Scientist: The target is a DUF721 domain-containing protein.

Target sequence: MARYPALGETLQDMPSLAALVAEARRIGDLDQRLRAVLPPRLAAQCRLANCRDGQLVFLARTPEWASKLRLSSRQLLDEAKLALAVEDLRLTVKVARPDANSPFA

Starting minibinder: SEQEEAEKEVTKIASEIFDELRFSVDPQEAKRKIIEKGKRAIRLIPKISKEFAREVVGTLKELKDLYNAPVLDKVIEQFEKKINQ

Folding the sequences together gives this model.
């Protein structure tokens, strides 16, 4: 399993602008699908930041919401494994304030 | 070539803007970094093709829409102005 970068690091160099847009759309679509399996109040307090190299990274607004999100990890991972057609996937939850430019729903 | 290297650097800058949009923990700092990165890309416009520059504008518009990111409006506007100089 590849090493995952810390929050705030560049995760990969994109080979093209088309690849960049495709990755942004892929993460957005997966985010919507995954948050749909969560209780609405919890879904509104988190978002998917990345899914790469066997790791699913979610950001939660507060430590309390992060703890609640970790309690839903089985449900999230089961849905993510189906969406990605993978057998092994790990959930990482980090606390990060959403900025004004973040699509927290 | 010089053009290929500049286009690669602009692609890298666009990727860095994408990372700021998705990983931000501090909205004001993310805004400053996005604007700074945009300025770096704008300075490279004389070294890239017009077709590539228009693709960059399209990419920034897509990121703006996906992340509801009004900070990118100014970057896009300034990028377009520089293309037409």
């Amino acid at each position: 399993m590849a090493r995952y970068p810390a929050l705030g690091e560049t995760l990969q160099d994109m080979p093209s602008l088309a690849a960049l847009v495709a990755e942004a759309r892929r993460i957005g679509d997966l985010d919507q699908r995954l948050r749909a399996v969560l209780p609405p109040r919890l879904a509104a307090q988190c978002r998917l930041a990345n899914c790469r190299d066997g790791q699913l990274v979610f950001l939660a607004r507060t430590p309390e919401w992060a703890s609640k999100l970790r309690l839903s990890s089985r449900q999230l991972l089961d849905e993510a494994k189906l969406a990605l057609a993978v057998e092994d996937l790990r959930l990482t939850v980090k606390v990060a304030r959403p900025d004004a430019n973040s699509p927290f729903a | 070539s010089e053009q290929e290297e500049a286009e690669k650097e602009v692609t890298k800058i666009a990727s860095e803007i994408f990372d700021e949009l998705r990983f931000s923990v501090d909205p004001q700092e993310a805004k400053r970094k996005i604007i700074e990165k945009g300025k770096r890309a704008i300075r490279l416009i004389p070294k890239i093709s017009k077709e590539f520059a228009r693709e960059v504008v399209g990419t920034l518009k897509e990121l703006k829409d996906l992340y509801n990111a009004p900070v990118l409006d100014k970057v896009i506007e300034q990028f377009e102005k520089k293309i037409n100089q």

Colleague: All structures and outcomes here come from computation, not from experiment.

Scientist: What does F23E do, in the binder's first helix?

Colleague: Predicted binding is greatly improved. Phe23 lies against the target's Leu7, Leu11, Ala49 and Asn50. Glutamate keeps only Asn50, but hydrogen-bonds to it, while binder Arg22 shifts its hydrogen bond from Asn50 to the Ala49 backbone. This spot seems to prefer a polar partner to an aromatic ring. F23E is carried forward.

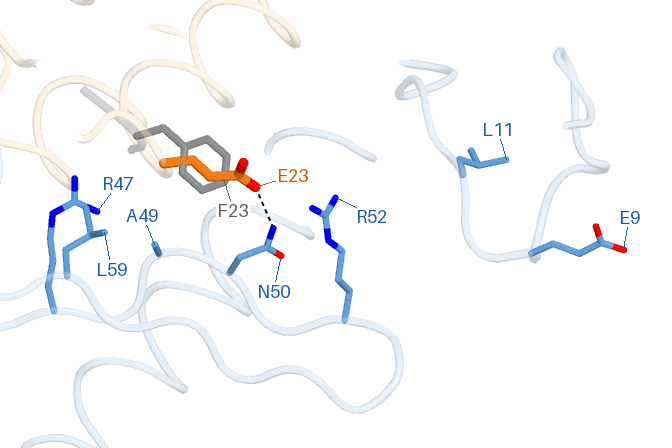
F23E, with the old side chain gray, the new one orange and target residues blue, including Leu11, Ala49, Asn50 and Arg52. Only one of the repeated predictions is pictured each time, with dashes for its possible hydrogen bonds; the description keeps to bonds found in a majority of the models.

Scientist: And V56I, in the third helix?

Colleague: It is expected to hurt, so valine stays. Both side chains touch target Leu17. The extra carbon may fit poorly, but the contacts don't explain the loss.

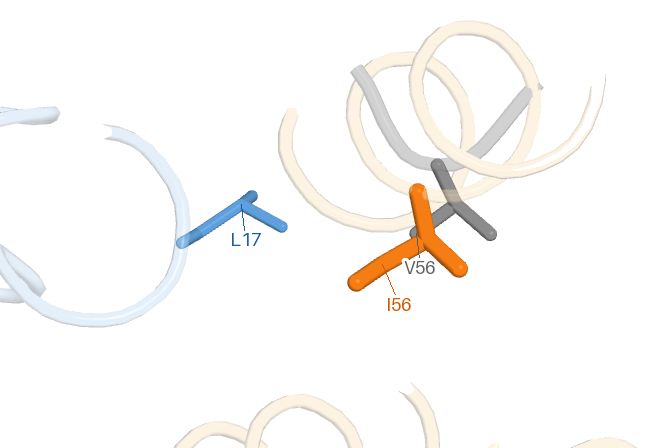
V56I beside target Leu17.

Scientist: What about F18H in the first helix with F52L in the third?

Colleague: Predicted binding is reduced. His18 keeps the target's Leu20 and Ala24 but loses its Glu23, and Leu52 only grazes target Leu17, where Phe52 rests. A more polar ring and a smaller side chain probably cover this nonpolar surface less well, though their effects can't be separated.

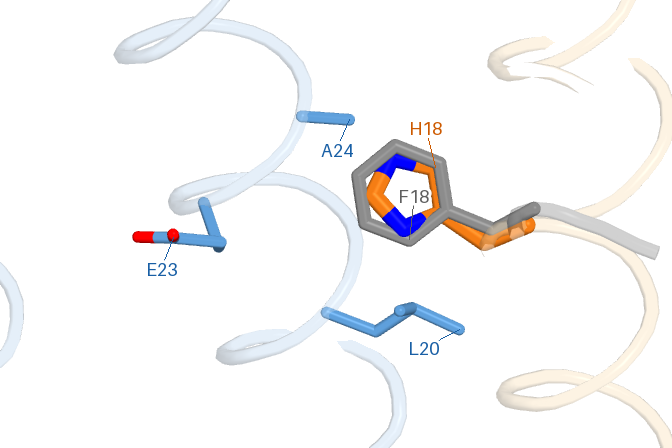
F18H with target Leu20, Glu23 and Ala24.

Scientist: How do S15W in the first helix and L66Q in the third fare?

Colleague: Together they improve predicted binding. Ser15 hardly reaches target Leu20, whereas tryptophan spreads across the target's Tyr4, Met14, Pro15, Ala19, Leu20 and Glu23 and hydrogen-bonds to the backbone of Pro15 and Ser16. Gln66 keeps leucine's contact with target Ala24 and adds a hydrogen bond to its backbone. Binder Arg22 also gains a salt bridge to target Glu23 and returns to Asn50. Either mutation could contribute, and both join F23E in the best design so far.

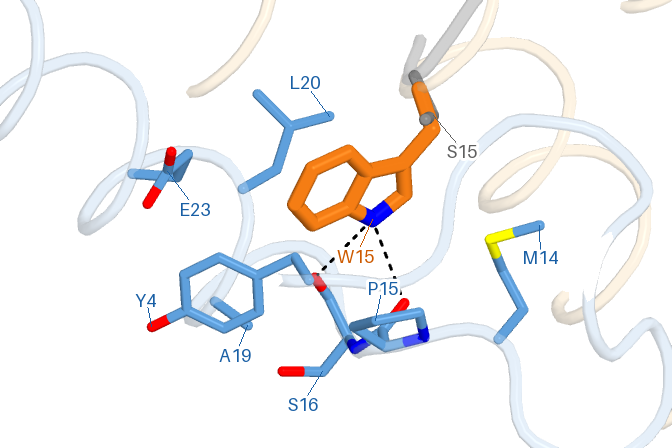
S15W among target Tyr4, Met14, Pro15, Ser16, Ala19, Leu20 and Glu23.

Scientist: What happens with E16P, next door?

Colleague: Predicted binding is unchanged, and the mutation isn't kept. Neither residue has a lasting contact with the target. Proline often strains a helix, but no penalty is apparent here.

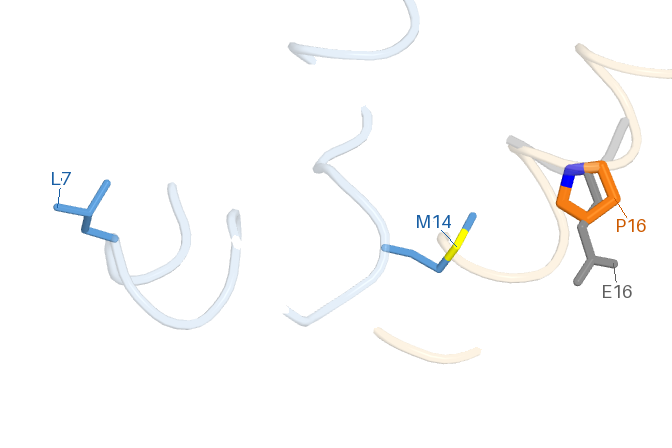
E16P with target Leu7 and Met14.

Scientist: And E5K, early in the first helix?

Colleague: It makes no real difference to predicted binding. Position 5 sits away from the target, which probably explains why its charge can be reversed. Binder Lys12 loses contact with target Leu7, as in the previous step, at no evident cost.

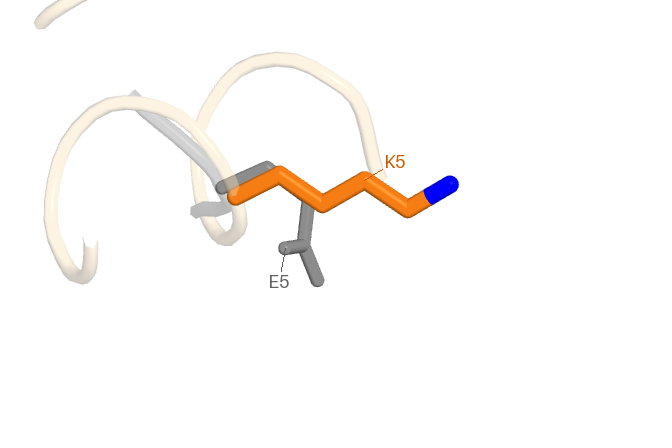
E5K, with no target residue close enough to be drawn.

Scientist: What about F18L with N68D, in the loop after the third helix?

Colleague: Predicted binding stays about level. Leu18 holds on to target Leu20 while giving up the target's Glu23 and Ala24, and Asp68 loses asparagine's faint contact with target Asn101 and Ser102. In this pairing, at least, position 18 seems to manage without an aromatic ring. Neither mutation is kept.

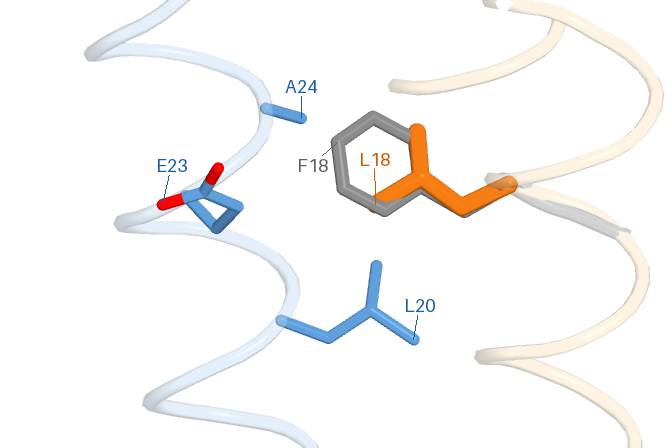
F18L with target Leu20, Glu23 and Ala24.

Scientist: How about A14V in the first helix and L63V in the third?

Colleague: They are expected neither to help nor to hurt. Val14 settles against target Leu17 and Leu20, which alanine scarcely reaches, while the shorter Val63 draws back from Leu20. A gain and a loss may cancel, or both may be unimportant.

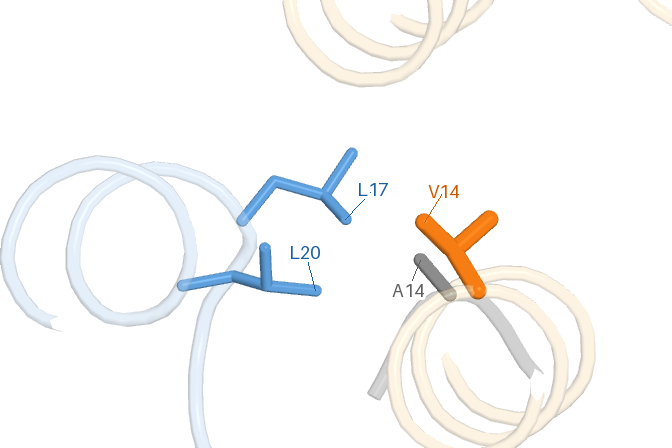
A14V beside target Leu17 and Leu20.

Scientist: What comes of F18M with T59F, in the third helix?

Colleague: Predicted binding is sharply reduced. Met18 touches the same target residues as Phe18, and Phe59, like threonine, meets target Leu20 and Val21. Elsewhere, binder Trp15 loses its hydrogen bond to target Ser16, and binder Thr11 leaves target Leu17. A bulky ring at 59 may disturb how the helices sit together, but this step doesn't isolate it.

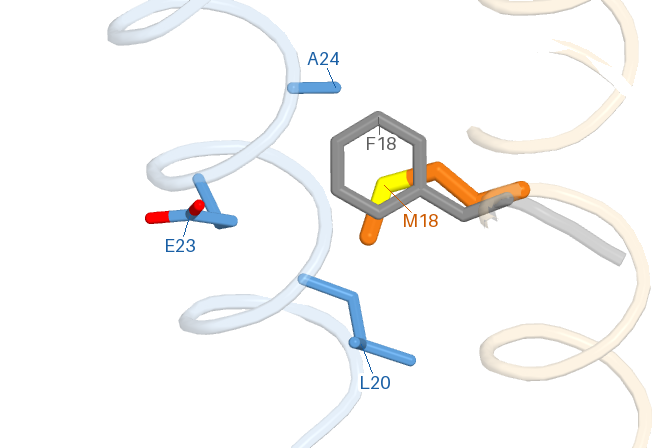
F18M with target Leu20, Glu23 and Ala24.

Scientist: And E16A?

Colleague: It leaves predicted binding unchanged. Like glutamate and proline, alanine finds no stable partner on the target, so this side chain appears to matter little to the interface.

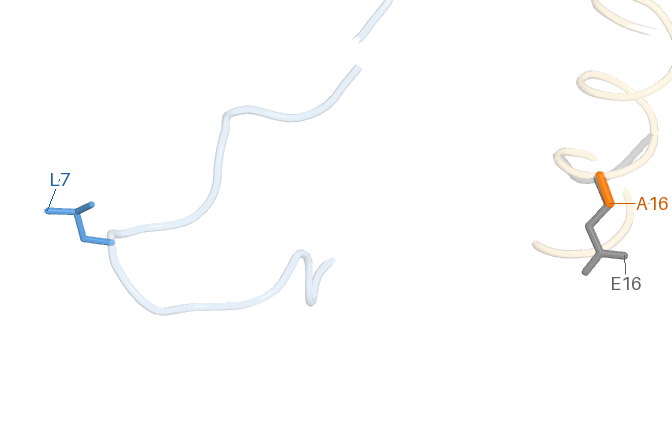
E16A with target Leu7.

Scientist: What do R22Y, in the first helix, and N68Q do?

Colleague: They are expected to hurt a great deal. Arg22 forms a salt bridge with target Glu23, hydrogen-bonds to target Asn50, and uses its backbone to bond to target Arg47. Tyrosine loses those bonds, instead lying against the target's Ile27, Ala49 and Asn50 and bonding to the Cys51 backbone. The backbone hydrogen bonds from binder Leu21 to target Arg47 and from binder Val25 to target Arg97 also go. Gln68 merely trades one set of glancing contacts for another, so I suspect position 22, though the pair can't establish that.

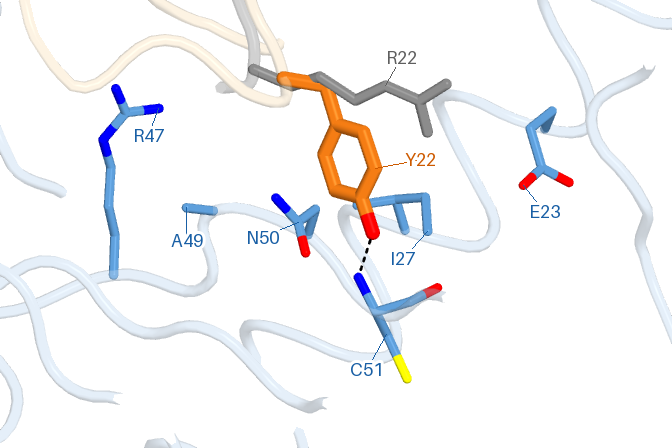
R22Y among target Glu23, Ile27, Arg47, Ala49, Asn50 and Cys51.

Scientist: What about E23M with Y67F, in the third helix?

Colleague: This pair reduces predicted binding. In the best design so far, binder Glu23 hydrogen-bonds to target Asn50 and forms a salt bridge with target Arg52. Methionine touches Ala49 and Asn50 but makes neither bond. Position 67 only skims the target with either ring. The lost polar bonds are the likelier cause, which agrees with the F23E step.

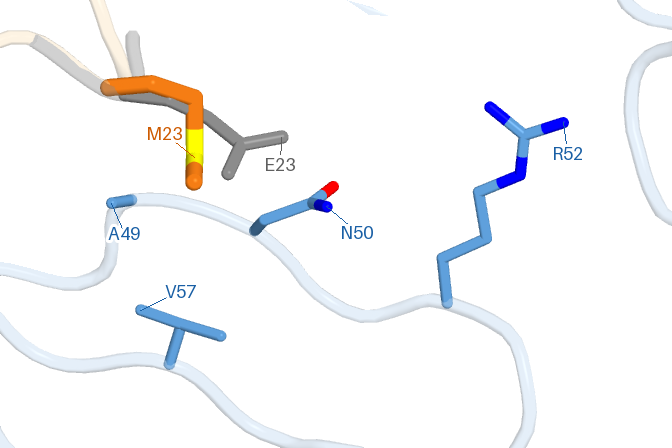
E23M with target Ala49, Asn50, Arg52 and Val57.

Scientist: And R22I alone?

Colleague: Predicted binding is reduced. Isoleucine retains the backbone bond to target Arg47 and still touches target Asn50, but its hydrocarbon side chain can't hydrogen-bond to Asn50 or pair with target Glu23. As a single mutation, it points more directly to the value of arginine's charged tip.

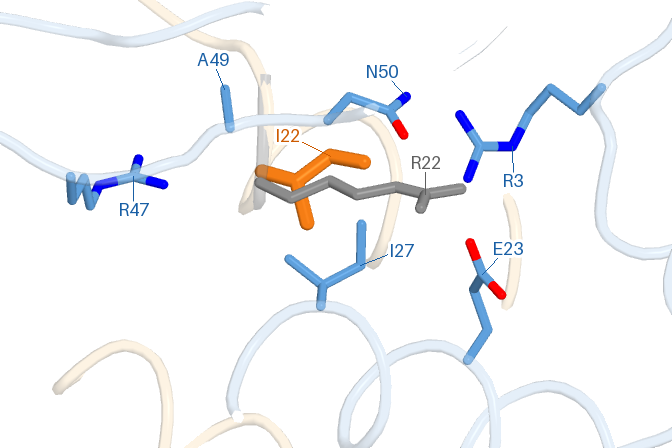
R22I with target Glu23, Ile27, Arg47, Ala49 and Asn50.

Scientist: How do D19N in the first helix and V25T in the following loop fare?

Colleague: Predicted binding holds steady, and neither is kept. Position 19 has no persistent target contact either way. Threonine, branched like valine, keeps the contacts with target Lys94 and Val95 and the backbone-to-backbone hydrogen bond with target Arg97, so a similar shape may be enough.

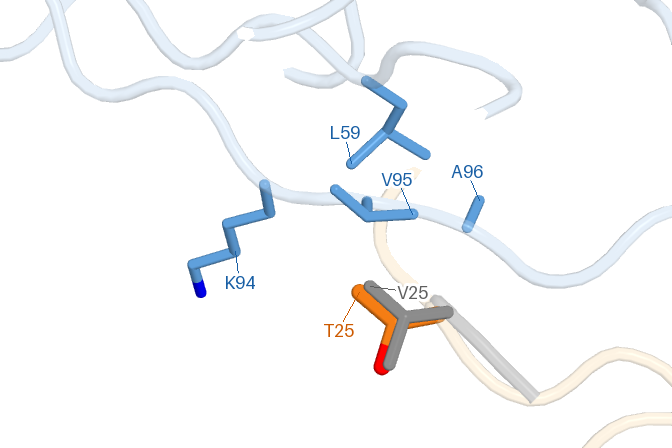
V25T with target Leu59, Lys94, Val95 and Ala96.

Scientist: What does R32E do, in the second helix?

Colleague: No appreciable change in binding is predicted. Neither side chain engages the target, so, as at position 5, the reversed charge probably has no partner there to attract or repel.

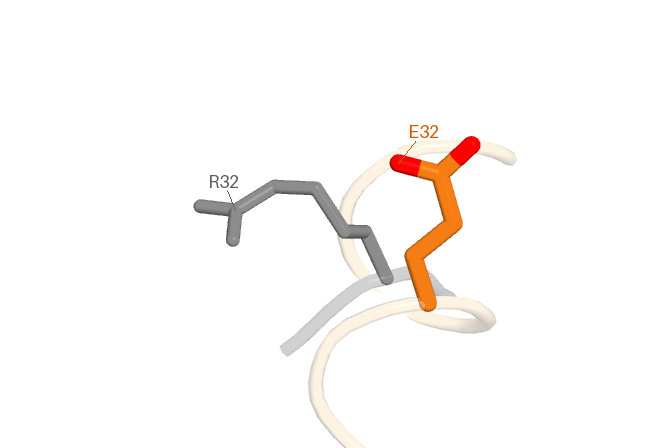
R32E, with no target residue close enough to be drawn.

Scientist: And W15I with Q66V?

Colleague: They are expected to hurt. Ile15 reaches only Pro15 and Leu20 of the broad target patch that tryptophan covers, and makes none of its hydrogen bonds. Val66 still touches target Ala24 but can't bond to its backbone. Both losses plausibly count, though their shares are unknown.

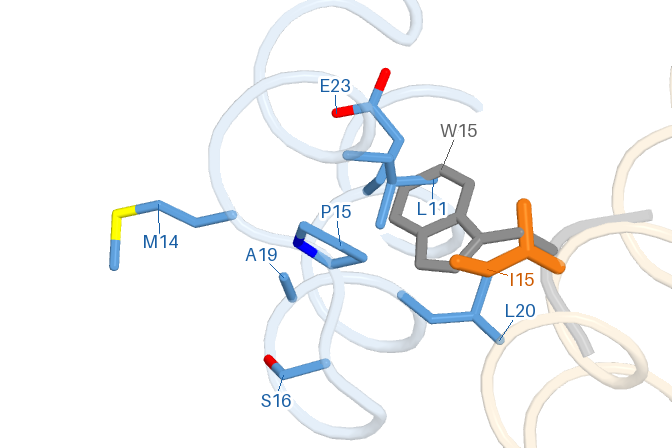
W15I among target Met14, Pro15, Ser16, Ala19, Leu20 and Glu23.

Scientist: What about R22T?

Colleague: It reduces predicted binding. Threonine keeps the backbone bond to target Arg47 but loses the target's Glu23 and Asn50. Polarity alone seems insufficient here, and the results with tyrosine, isoleucine and threonine all fit a need for arginine's reach and positive charge.

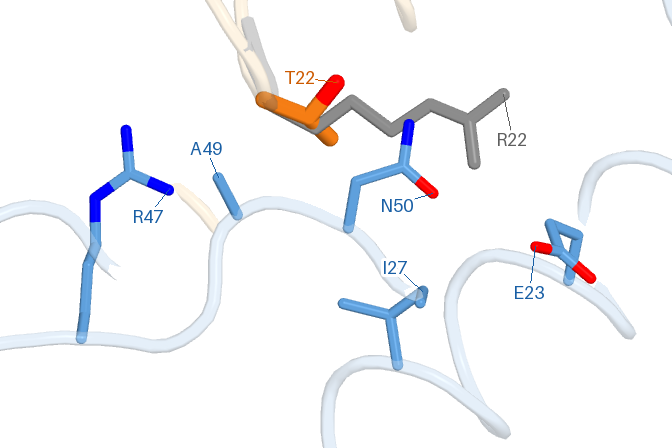
R22T with target Glu23, Ile27, Arg47, Ala49 and Asn50.

Scientist: Which design is best overall?

Colleague: The one carrying F23E, S15W and L66Q, whose predicted binding is greatly improved over the start.

Final sequence: SEQEEAEKEVTKIAWEIFDELRESVDPQEAKRKIIEKGKRAIRLIPKISKEFAREVVGTLKELKDQYNAPVLDKVIEQFEKKINQ

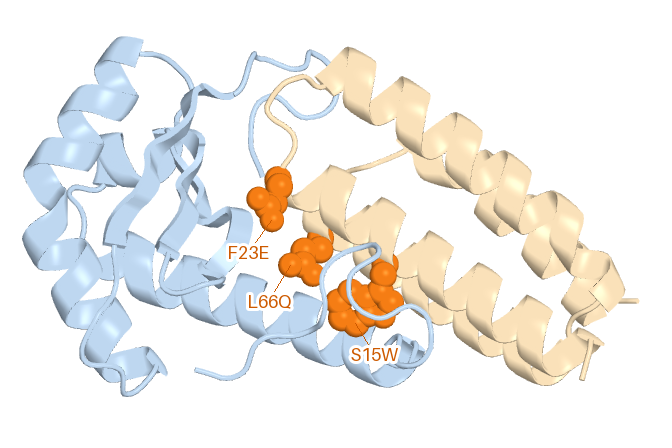
The final complex, with the target pale blue, the binder pale orange and the side chains changed by F23E, S15W and L66Q as orange spheres.

Scientist: So what does this target want from a binder?

Colleague: The predictions favor charged, hydrogen-bonding side chains at the end of the binder's first helix. Glutamate at 23 engages target Asn50 and Arg52, and arginine at 22 engages target Asn50 and Glu23. Single mutations support both choices. The predictions also favor tryptophan at 15 together with glutamine at 66, each combining surface contact with hydrogen bonding to the target's backbone.

The target's nonpolar stretch of Leu17, Leu20, Val21 and Ala24 is covered by the binder's Thr11, Phe18, Phe52, Thr59 and Leu63, while valine or threonine at 25 holds the binder's loop against target Lys94, Val95 and Arg97. Binder positions 5, 16, 19 and 32 tolerate the substitutions tried.

The predictions argue against uncharged replacements at 22, nonpolar residues at 23 and isoleucine at 56. With less certainty about the individual positions, since these come in pairs, they also disfavor a bulky ring at 59, histidine at 18 with leucine at 52, and smaller hydrocarbon side chains at 15 and 66.